# Shaping a nanobody against a Dclasvirinae tail terminator

The starting design was a 115-residue nanobody, modelled against a helical patch and neighbouring loops on the tail terminator from Dclasvirinae. All structures and binding effects described here were computed, not measured.

Target sequence: MSRAVILDALRADVELGAQMSPENIISNYSKEGRPSNLNPGAFAIIRWGDKTIDPAVDTGPRDMTVWVHYPEEVSTDFSRVDKILHRVKEVLLPLAEVMGADGQTLVCVDLFGESGDLTDPGFQTITRNVTFRVLSRMT

Starting nanobody: QVQLVESGGGLVQAGGSLRLSCAASGFTISGMYMAWYRQAPGKEREWVAAINGIDGSTKYADSVKGRFTISRDNAKNTVYLQMNSLKPEDTAVYYCYVFYLNSYWGQGTQVTVSA

Predicted complex (target, then binder):
């Protein structure tokens, strides 16, 4: 599983850093509420999907969804969210054969799906997501 | 422990230059996202420039683009901000920032640009 490789790539990116602090690119579970220090004002939540495994079939890849949130009290213009997600795609899609510190190699990242414009009442944000299909192997 | 210590601030006339340094200890800056922020009195902290520790790419706020240059020296474990063509509106406390498992900030260094 390539969690560290994905997080490191996103958190190191200077274009994303101009739009959201690396500390606000979050892979922990969302029950803790939205980040308190939003400067700049966006944050991202990365959620790994269940591995869909048919016992008769090897299913190496896992789905990973990146949710970008922007506080709706600041703006309801989805163009800010779109800009961030576009950059997320530019950072992740070229990743190939990247060795992680955990003994796993990220093989590739494919684009799987994109949401429409959404709101999140729990976070009081506008949001959109992109789902990637991530393939890894043991090194 | 993780520490960031800024230096190189001071008083300078408009049009002048300063070079800020951020000496890091407790971690290696190689591979880390590092940034400079600034805060003028009564204003929110503003992102200024950043460097990608993996590939060395850089980005600047529009207000400083073409005048400021962020760089690093991995052997000295230090990040720099070269500030040229300084303007009075650049007057602020400048902070070094790293994300290394958590966010860490330096204590800040004052830059004052007089007319």
């Amino acid at each position: 599983m390539s969690r560290a490789v994905i997080l490191d790539a996103l958190r190191a990116d200077v274009e994303l850093g101009a739009q959201m602090s690396p500390e606000n690119i979050i892979s922990n579970y969302s029950k803790e509420g939205r980040p308190s220090n939003l400067n700049p004002g966006a944050f991202a939540i990365i959620r790994w999907g269940d591995k869909t495994i048919d016992p008769a079939v090897d299913t190496g890849p896992r789905d990973m969804t990146v949710w970008v949130h922007y506080p709706e009290e600041v703006s309801t213009d989805f163009s800010r969210v779109d800009k961030i997600l576009h950059r997320v795609k530019e950072v992740l899609l070229p990743l190939a054969e990247v060795m992680g510190a955990d003994g796993q190699t990220l093989v590739c990242v494919d684009l799987f799906g994109e949401s429409g414009d959404l709101t999140d009442p729990g976070f009081q944000t506008i949001t959109r997501n992109v789902t990637f299909r991530v393939l890894s192997r043991m090194t | 422990q993780v520490q960031l210590v800024e230096s190189g601030g001071g008083l300078v006339q408009a049009g002048g230059s300063l070079r800020l340094s951020c000496a890091a200890s407790g971690f290696t800056i190689s591979g880390m996202y590092m940034a400079w922020y600034r805060q003028a009195p009564g204003k929110e902290r503003e992102w200024v420039a950043a460097i990608n520790g993996i590939d060395g790419s850089t980005k600047y706020a529009d207000s400083v683009k073409g005048r400021f240059t962020i760089s690093r020296d991995n052997a000295k474990n230090t990040v720099y901000l070269q500030m040229n063509s300084l303007k009075p509106e650049d007057t602020a406390v400048y902070y070094c920032y790293v994300f290394y498992l958590n966010s860490y900030w330096g204590q800040g260094t004052q830059v004052t640009v007089s007319a």

Residues are numbered sequentially along each chain, not by an antibody scheme.

The nanobody's Y33, in CDR1, lay across target A12, V14, G17 and P22. In CDR2, A50 touched target V14, N52 and I54 met A12, and K59 formed a salt bridge with E15. In CDR3, F99 rested against target R11, P22 and E23, while Y97 hydrogen-bonded to S21 and S103 to E23. From the framework, W47 touched target A18 and R45 made a backbone hydrogen bond to N39.

## Round 1: S103A

With S103A in CDR3, the nanobody was predicted to bind more tightly. Serine had hydrogen-bonded to target E23, whereas alanine simply sat against it. The nanobody's Y97 now touched E23 and supplied a hydrogen bond to it, and W47 gained contact with target G17.

A hydrogen bond on an exposed surface competes with water, so giving one up can cost little, especially when a neighbour takes over. S103A became part of the running best.

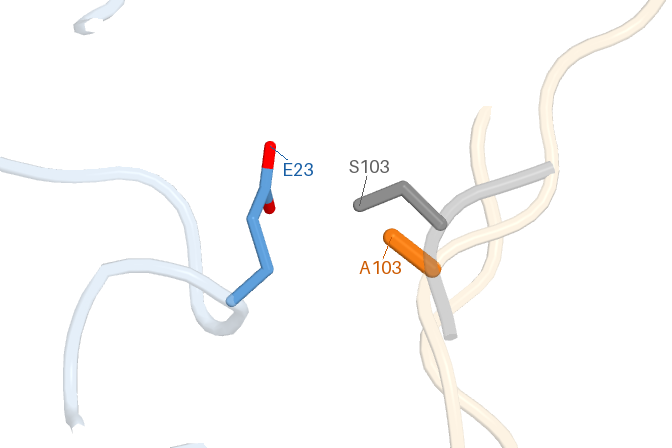
S103A beside target E23, with the old side chain in gray, the new one in orange and the target in blue. Only one of the repeated predictions is pictured each time, with dashes for its possible hydrogen bonds; some don't hold up in repeat predictions, and the text doesn't count them.

## Round 2: I54Y/Y100R

Pairing I54Y in CDR2 with Y100R in CDR3 gave a design predicted to bind more weakly. In the running best, I54 only grazed target A12, and the bulkier tyrosine found no lasting contact. Position 100 stayed off the target with either side chain, and the nanobody's W47 lost its contact with G17. Either replacement could have been responsible, and both were dropped.

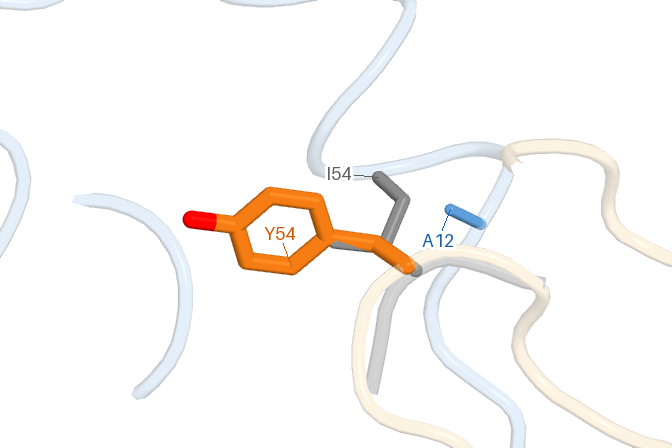
I54Y near target A12.

## Round 3: Y33R/F99D

Y33R/F99D was predicted to bind far more weakly, and the model could no longer place the nanobody reliably. Both original rings had leaned on target P22, with Y33 also covering A12, V14 and G17, and F99 reaching R11 and E23. Proline offers a good surface for aromatic rings, so swapping both for charged groups probably removed much of the nonpolar fit.

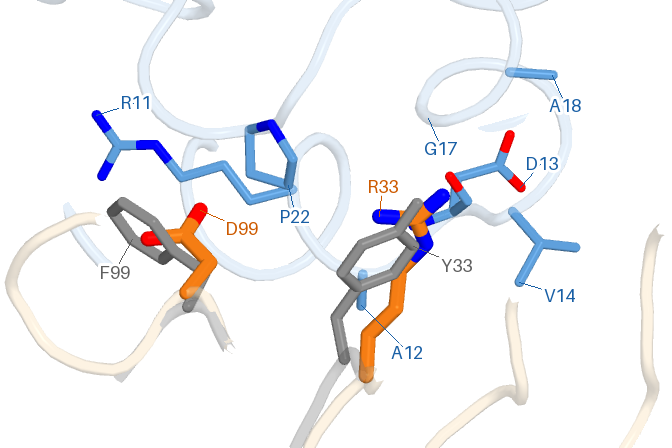
Y33R/F99D laid onto the earlier pose, with target R11, A12, V14, G17 and P22 among the residues drawn.

## Round 4: M34Q/D55N

Tighter binding was predicted for M34Q in CDR1 together with D55N in CDR2. Neither position held a lasting contact with the target, before or after. Their neighbours did gain contacts: the nanobody's M32 reached target D8, and I54 settled against A12.

The loops may have shifted a little, or removing a negative charge may have suited this acidic patch. Neither replacement was tested alone, and both were carried forward.

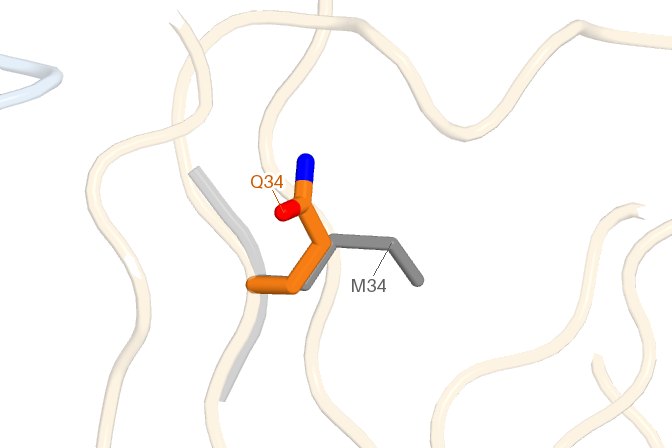
M34Q, with no target residue close enough to draw.

## Round 5: Y33V/F99R

The Y33V/F99R variant was predicted to bind much more weakly than the running best, leaving its placement uncertain. Valine is nonpolar but probably too short to span target A12 to P22 as tyrosine had. Arginine at 99 could in principle pair with target E23, but it would also bring a positive charge near R11 and give up the ring beside P22.

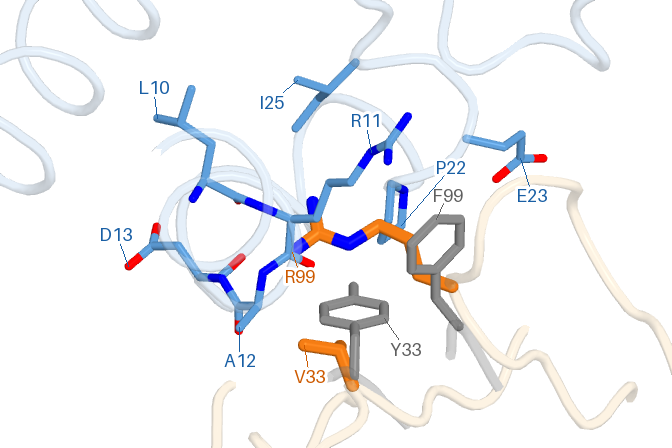
Y33V/F99R overlaid on the earlier pose, near target R11, A12, P22 and E23.

## Round 6: Y33D/F99N

For Y33D/F99N, predicted binding was far weaker, and no dependable binding position emerged. Aspartate and asparagine are short and polar, poor substitutes for two rings that had covered target A12, V14 and P22 and flanked R11. Burying such groups costs them their bonds to water, though the pair could not show which position mattered more.

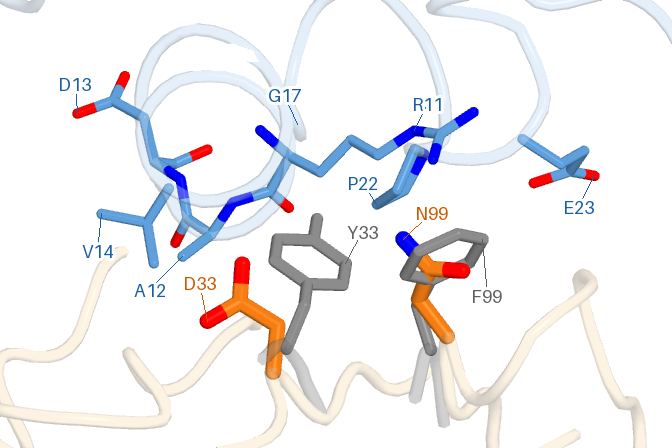
Y33D/F99N placed on the earlier pose, with target R11, A12, V14, P22 and E23.

## Round 7: Y100R

On its own, Y100R was predicted to bind more weakly. Neither tyrosine nor arginine engaged the target consistently, so the contacts did not explain the loss. An effect on the shape of CDR3, right beside F99, is one possibility. The result suggested that Y100R had contributed to the decline in round 2.

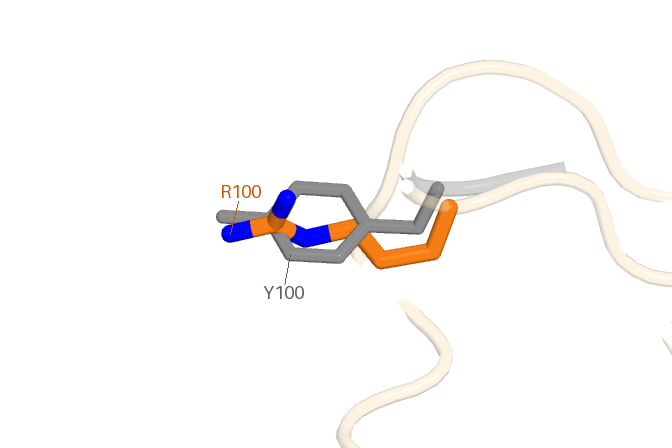
Y100R, with no target residue near enough to be shown.

## Round 8: M32E/I54M

Combining M32E in CDR1 with I54M in CDR2 produced far weaker predicted binding and no trustworthy complex. M32 had lain along target D8, R11 and A12, with I54 also touching A12. Glutamate would put a negative charge near D8, while methionine at 54 would trade a compact, branched side chain for a flexible one. Their effects could not be separated.

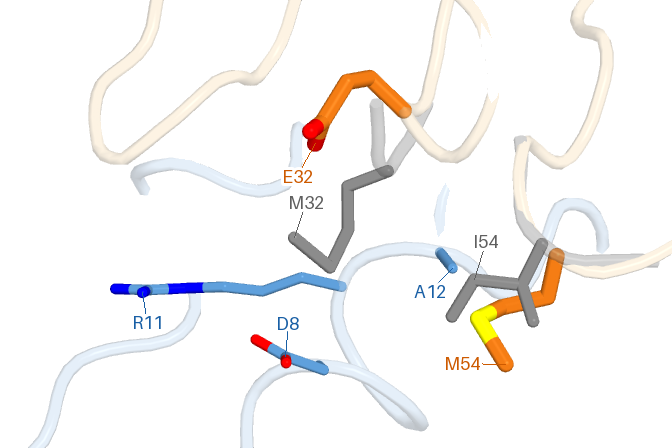
M32E/I54M set onto the earlier pose beside target D8, R11 and A12.

## Round 9: Y33H

The single replacement Y33H was enough for a prediction of much weaker binding. Tyrosine had bridged target A12, V14, G17 and P22, but with histidine the model could not settle on an arrangement. Histidine is aromatic too, yet smaller and more polar. This site therefore seemed to need tyrosine's size and broad nonpolar face.

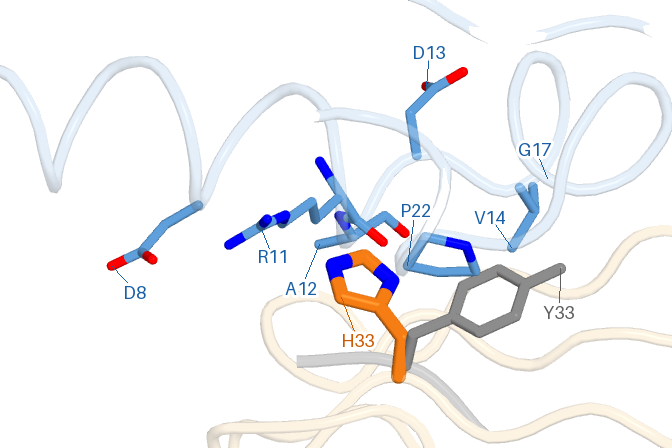
Y33H on the earlier pose, with target A12, V14, G17 and P22 among its surroundings.

## Round 10: Y97S

With Y97S in CDR3, the design was predicted to bind far more weakly, and its docking became unreliable. Y97 had rested along the target loop of S21, P22 and E23 and hydrogen-bonded to E23. Serine keeps a hydroxyl but holds it close to the backbone, probably too far away to make that bond, and has no ring to cover the loop.

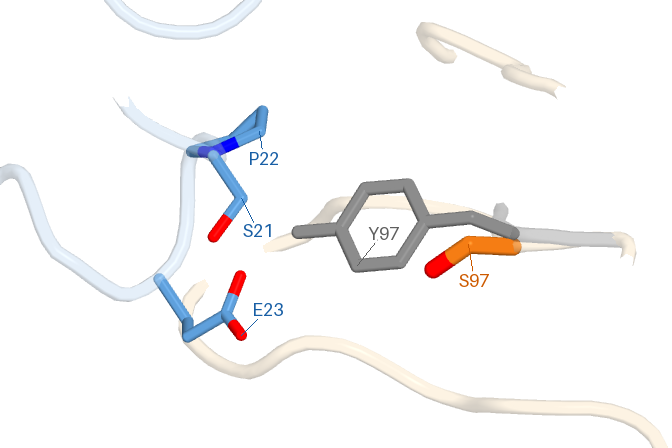
Y97S superimposed on the earlier pose, facing target S21, P22 and E23.

## Round 11: I54M/Y97R

Much weaker binding was also predicted for I54M/Y97R, with no clear placement on the target. The replacements altered the side chain touching target A12 and removed the ring along S21, P22 and E23. Arginine might seem a natural partner for E23, but any charge attraction was not enough to support this variant. I54M may have shared in the loss.

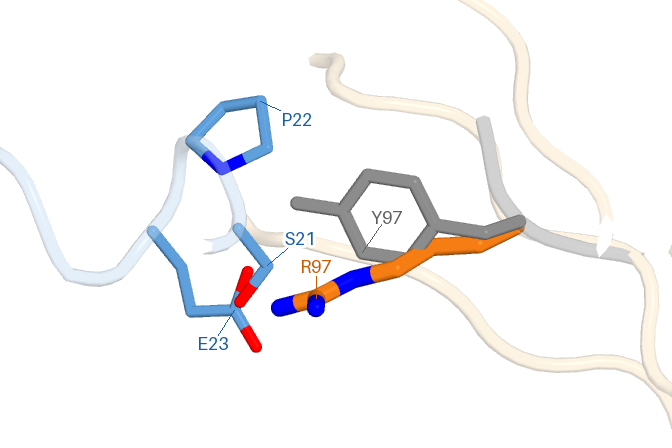
Y97R laid over the earlier pose, next to target S21, P22 and E23.

## Round 12: A50Q/Y97L

A50Q/Y97L was predicted to bind far more weakly and yielded no convincing complex. The small A50 had sat against target V14, where a longer, polar glutamine could crowd the interface. Leucine at 97 kept nonpolar bulk but could not hydrogen-bond to E23.

A50Q clouded the comparison, but all three replacements of Y97 were consistent with a need for both ring and hydroxyl.

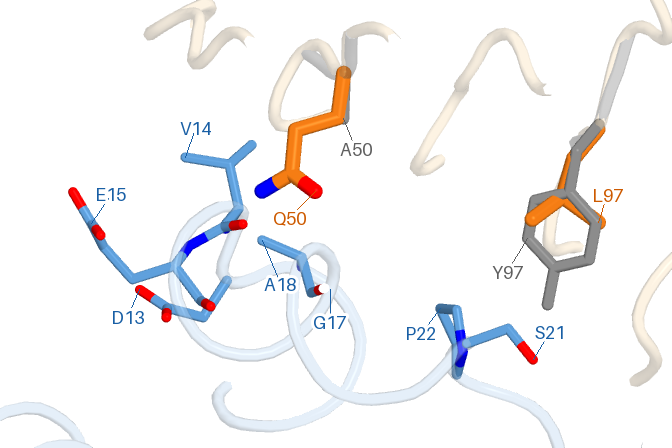
A50Q/Y97L on the earlier pose, with target V14, S21 and P22 among the residues shown.

## Round 13: I51S

I51S in CDR2 left predicted binding about the same. Isoleucine had only brushed target V14, and serine did likewise. A substantial change in size and polarity made little difference, presumably because this side chain contributed little to the interface. The running best kept I51.

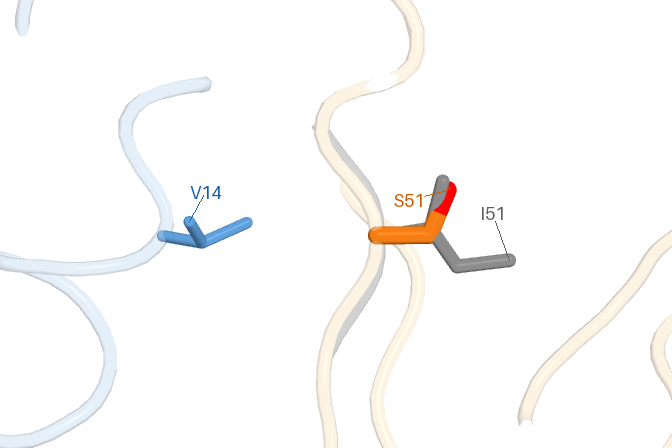
I51S near target V14.

## Round 14: T58I/L101E

The design carrying T58I in CDR2 and L101E in CDR3 was predicted to bind more tightly. Position 58 made only glancing contact with target V14 as either threonine or isoleucine, and position 101 had no persistent target contact in either form. The contacts offered no explanation for the gain, nor any way to divide the credit. Both replacements joined the running best.

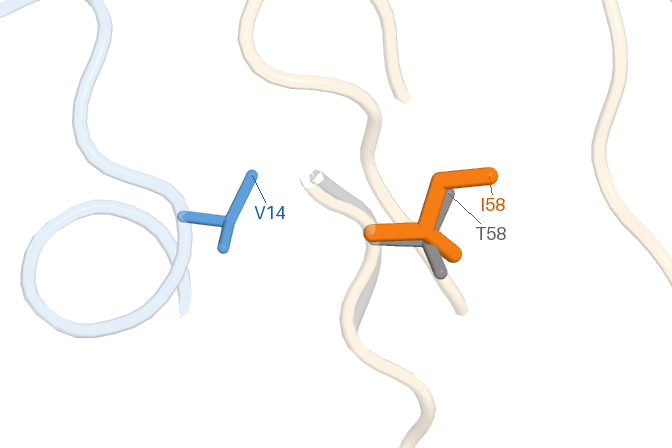
T58I near target V14.

## Round 15: Y33R

Tried alone, Y33R was predicted to bind much more weakly, and the nanobody lost its well-defined position. Arginine has length, but it would bring a flexible, charged side chain to the largely nonpolar surface of target A12, V14, G17 and P22, with R11 nearby. As with histidine, replacing this one tyrosine caused a large loss even with F99 intact.

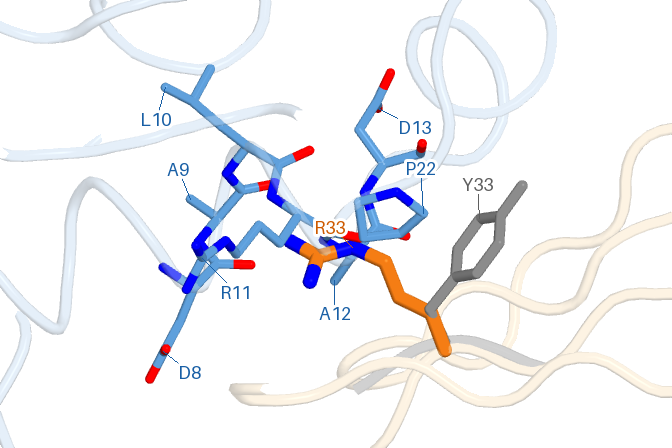
Y33R overlaid on the earlier pose, with target D8, R11, A12 and P22 among the residues drawn.

## Round 16: K59H/F99N

Predicted binding was far weaker for K59H/F99N, and the model found no reliable way to dock it. K59 had lain against target V14, E15 and A18 and formed the salt bridge to E15, which a shorter, mostly uncharged histidine would struggle to keep. Asparagine at 99 removed the ring beside R11, P22 and E23. Either loss could have mattered, and both replacements were discarded.

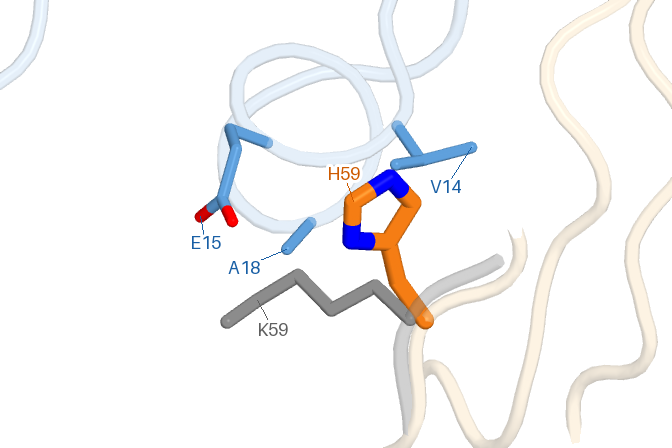
K59H placed on the earlier pose beside target V14, E15 and A18.

## The best design: M34Q/D55N/T58I/L101E/S103A

The best design overall came from round 14. It had a confidently modelled interface and was predicted to bind far more tightly than the starting nanobody. Of its five replacements, only S103A made steady contact with the target.

Final nanobody: QVQLVESGGGLVQAGGSLRLSCAASGFTISGMYQAWYRQAPGKEREWVAAINGINGSIKYADSVKGRFTISRDNAKNTVYLQMNSLKPEDTAVYYCYVFYENAYWGQGTQVTVSA

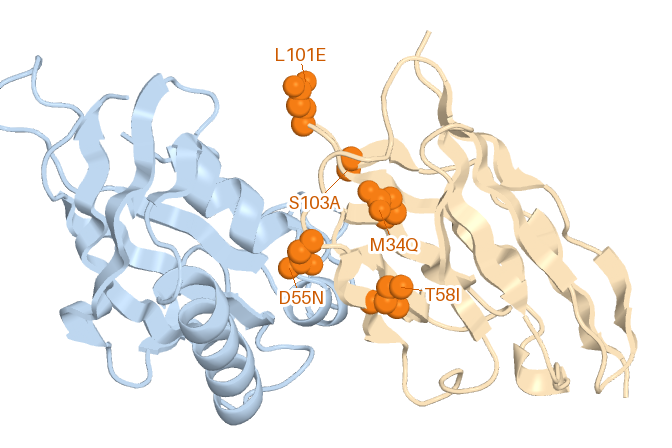
The final complex, with the target in pale blue, the nanobody in pale orange and the side chains that differ from the start as orange spheres.

## What this target wants from a binder

The predictions favor three aromatic side chains around target P22. The evidence is strongest for the binder's Y33, which spans A12 to P22, and Y97, which covers the loop and hydrogen-bonds to E23. F99 appears to complete the group, although it was never replaced alone. Beside them, alanine is favored over serine at binder position 103.

Around that core, the best model keeps nonpolar M32 and I54 against target D8 and A12, and N52 hydrogen-bonded to the A12 backbone. It also has a small A50 against V14, W47 over G17 and A18, and a long, positive K59 paired with E15. None of these was tested individually.

The predictions argue against smaller or charged substitutes for the three rings, and against arginine at binder position 100. They favor preserving the core and exploring its edges, where M34Q/D55N and T58I/L101E each improved predicted binding as a pair.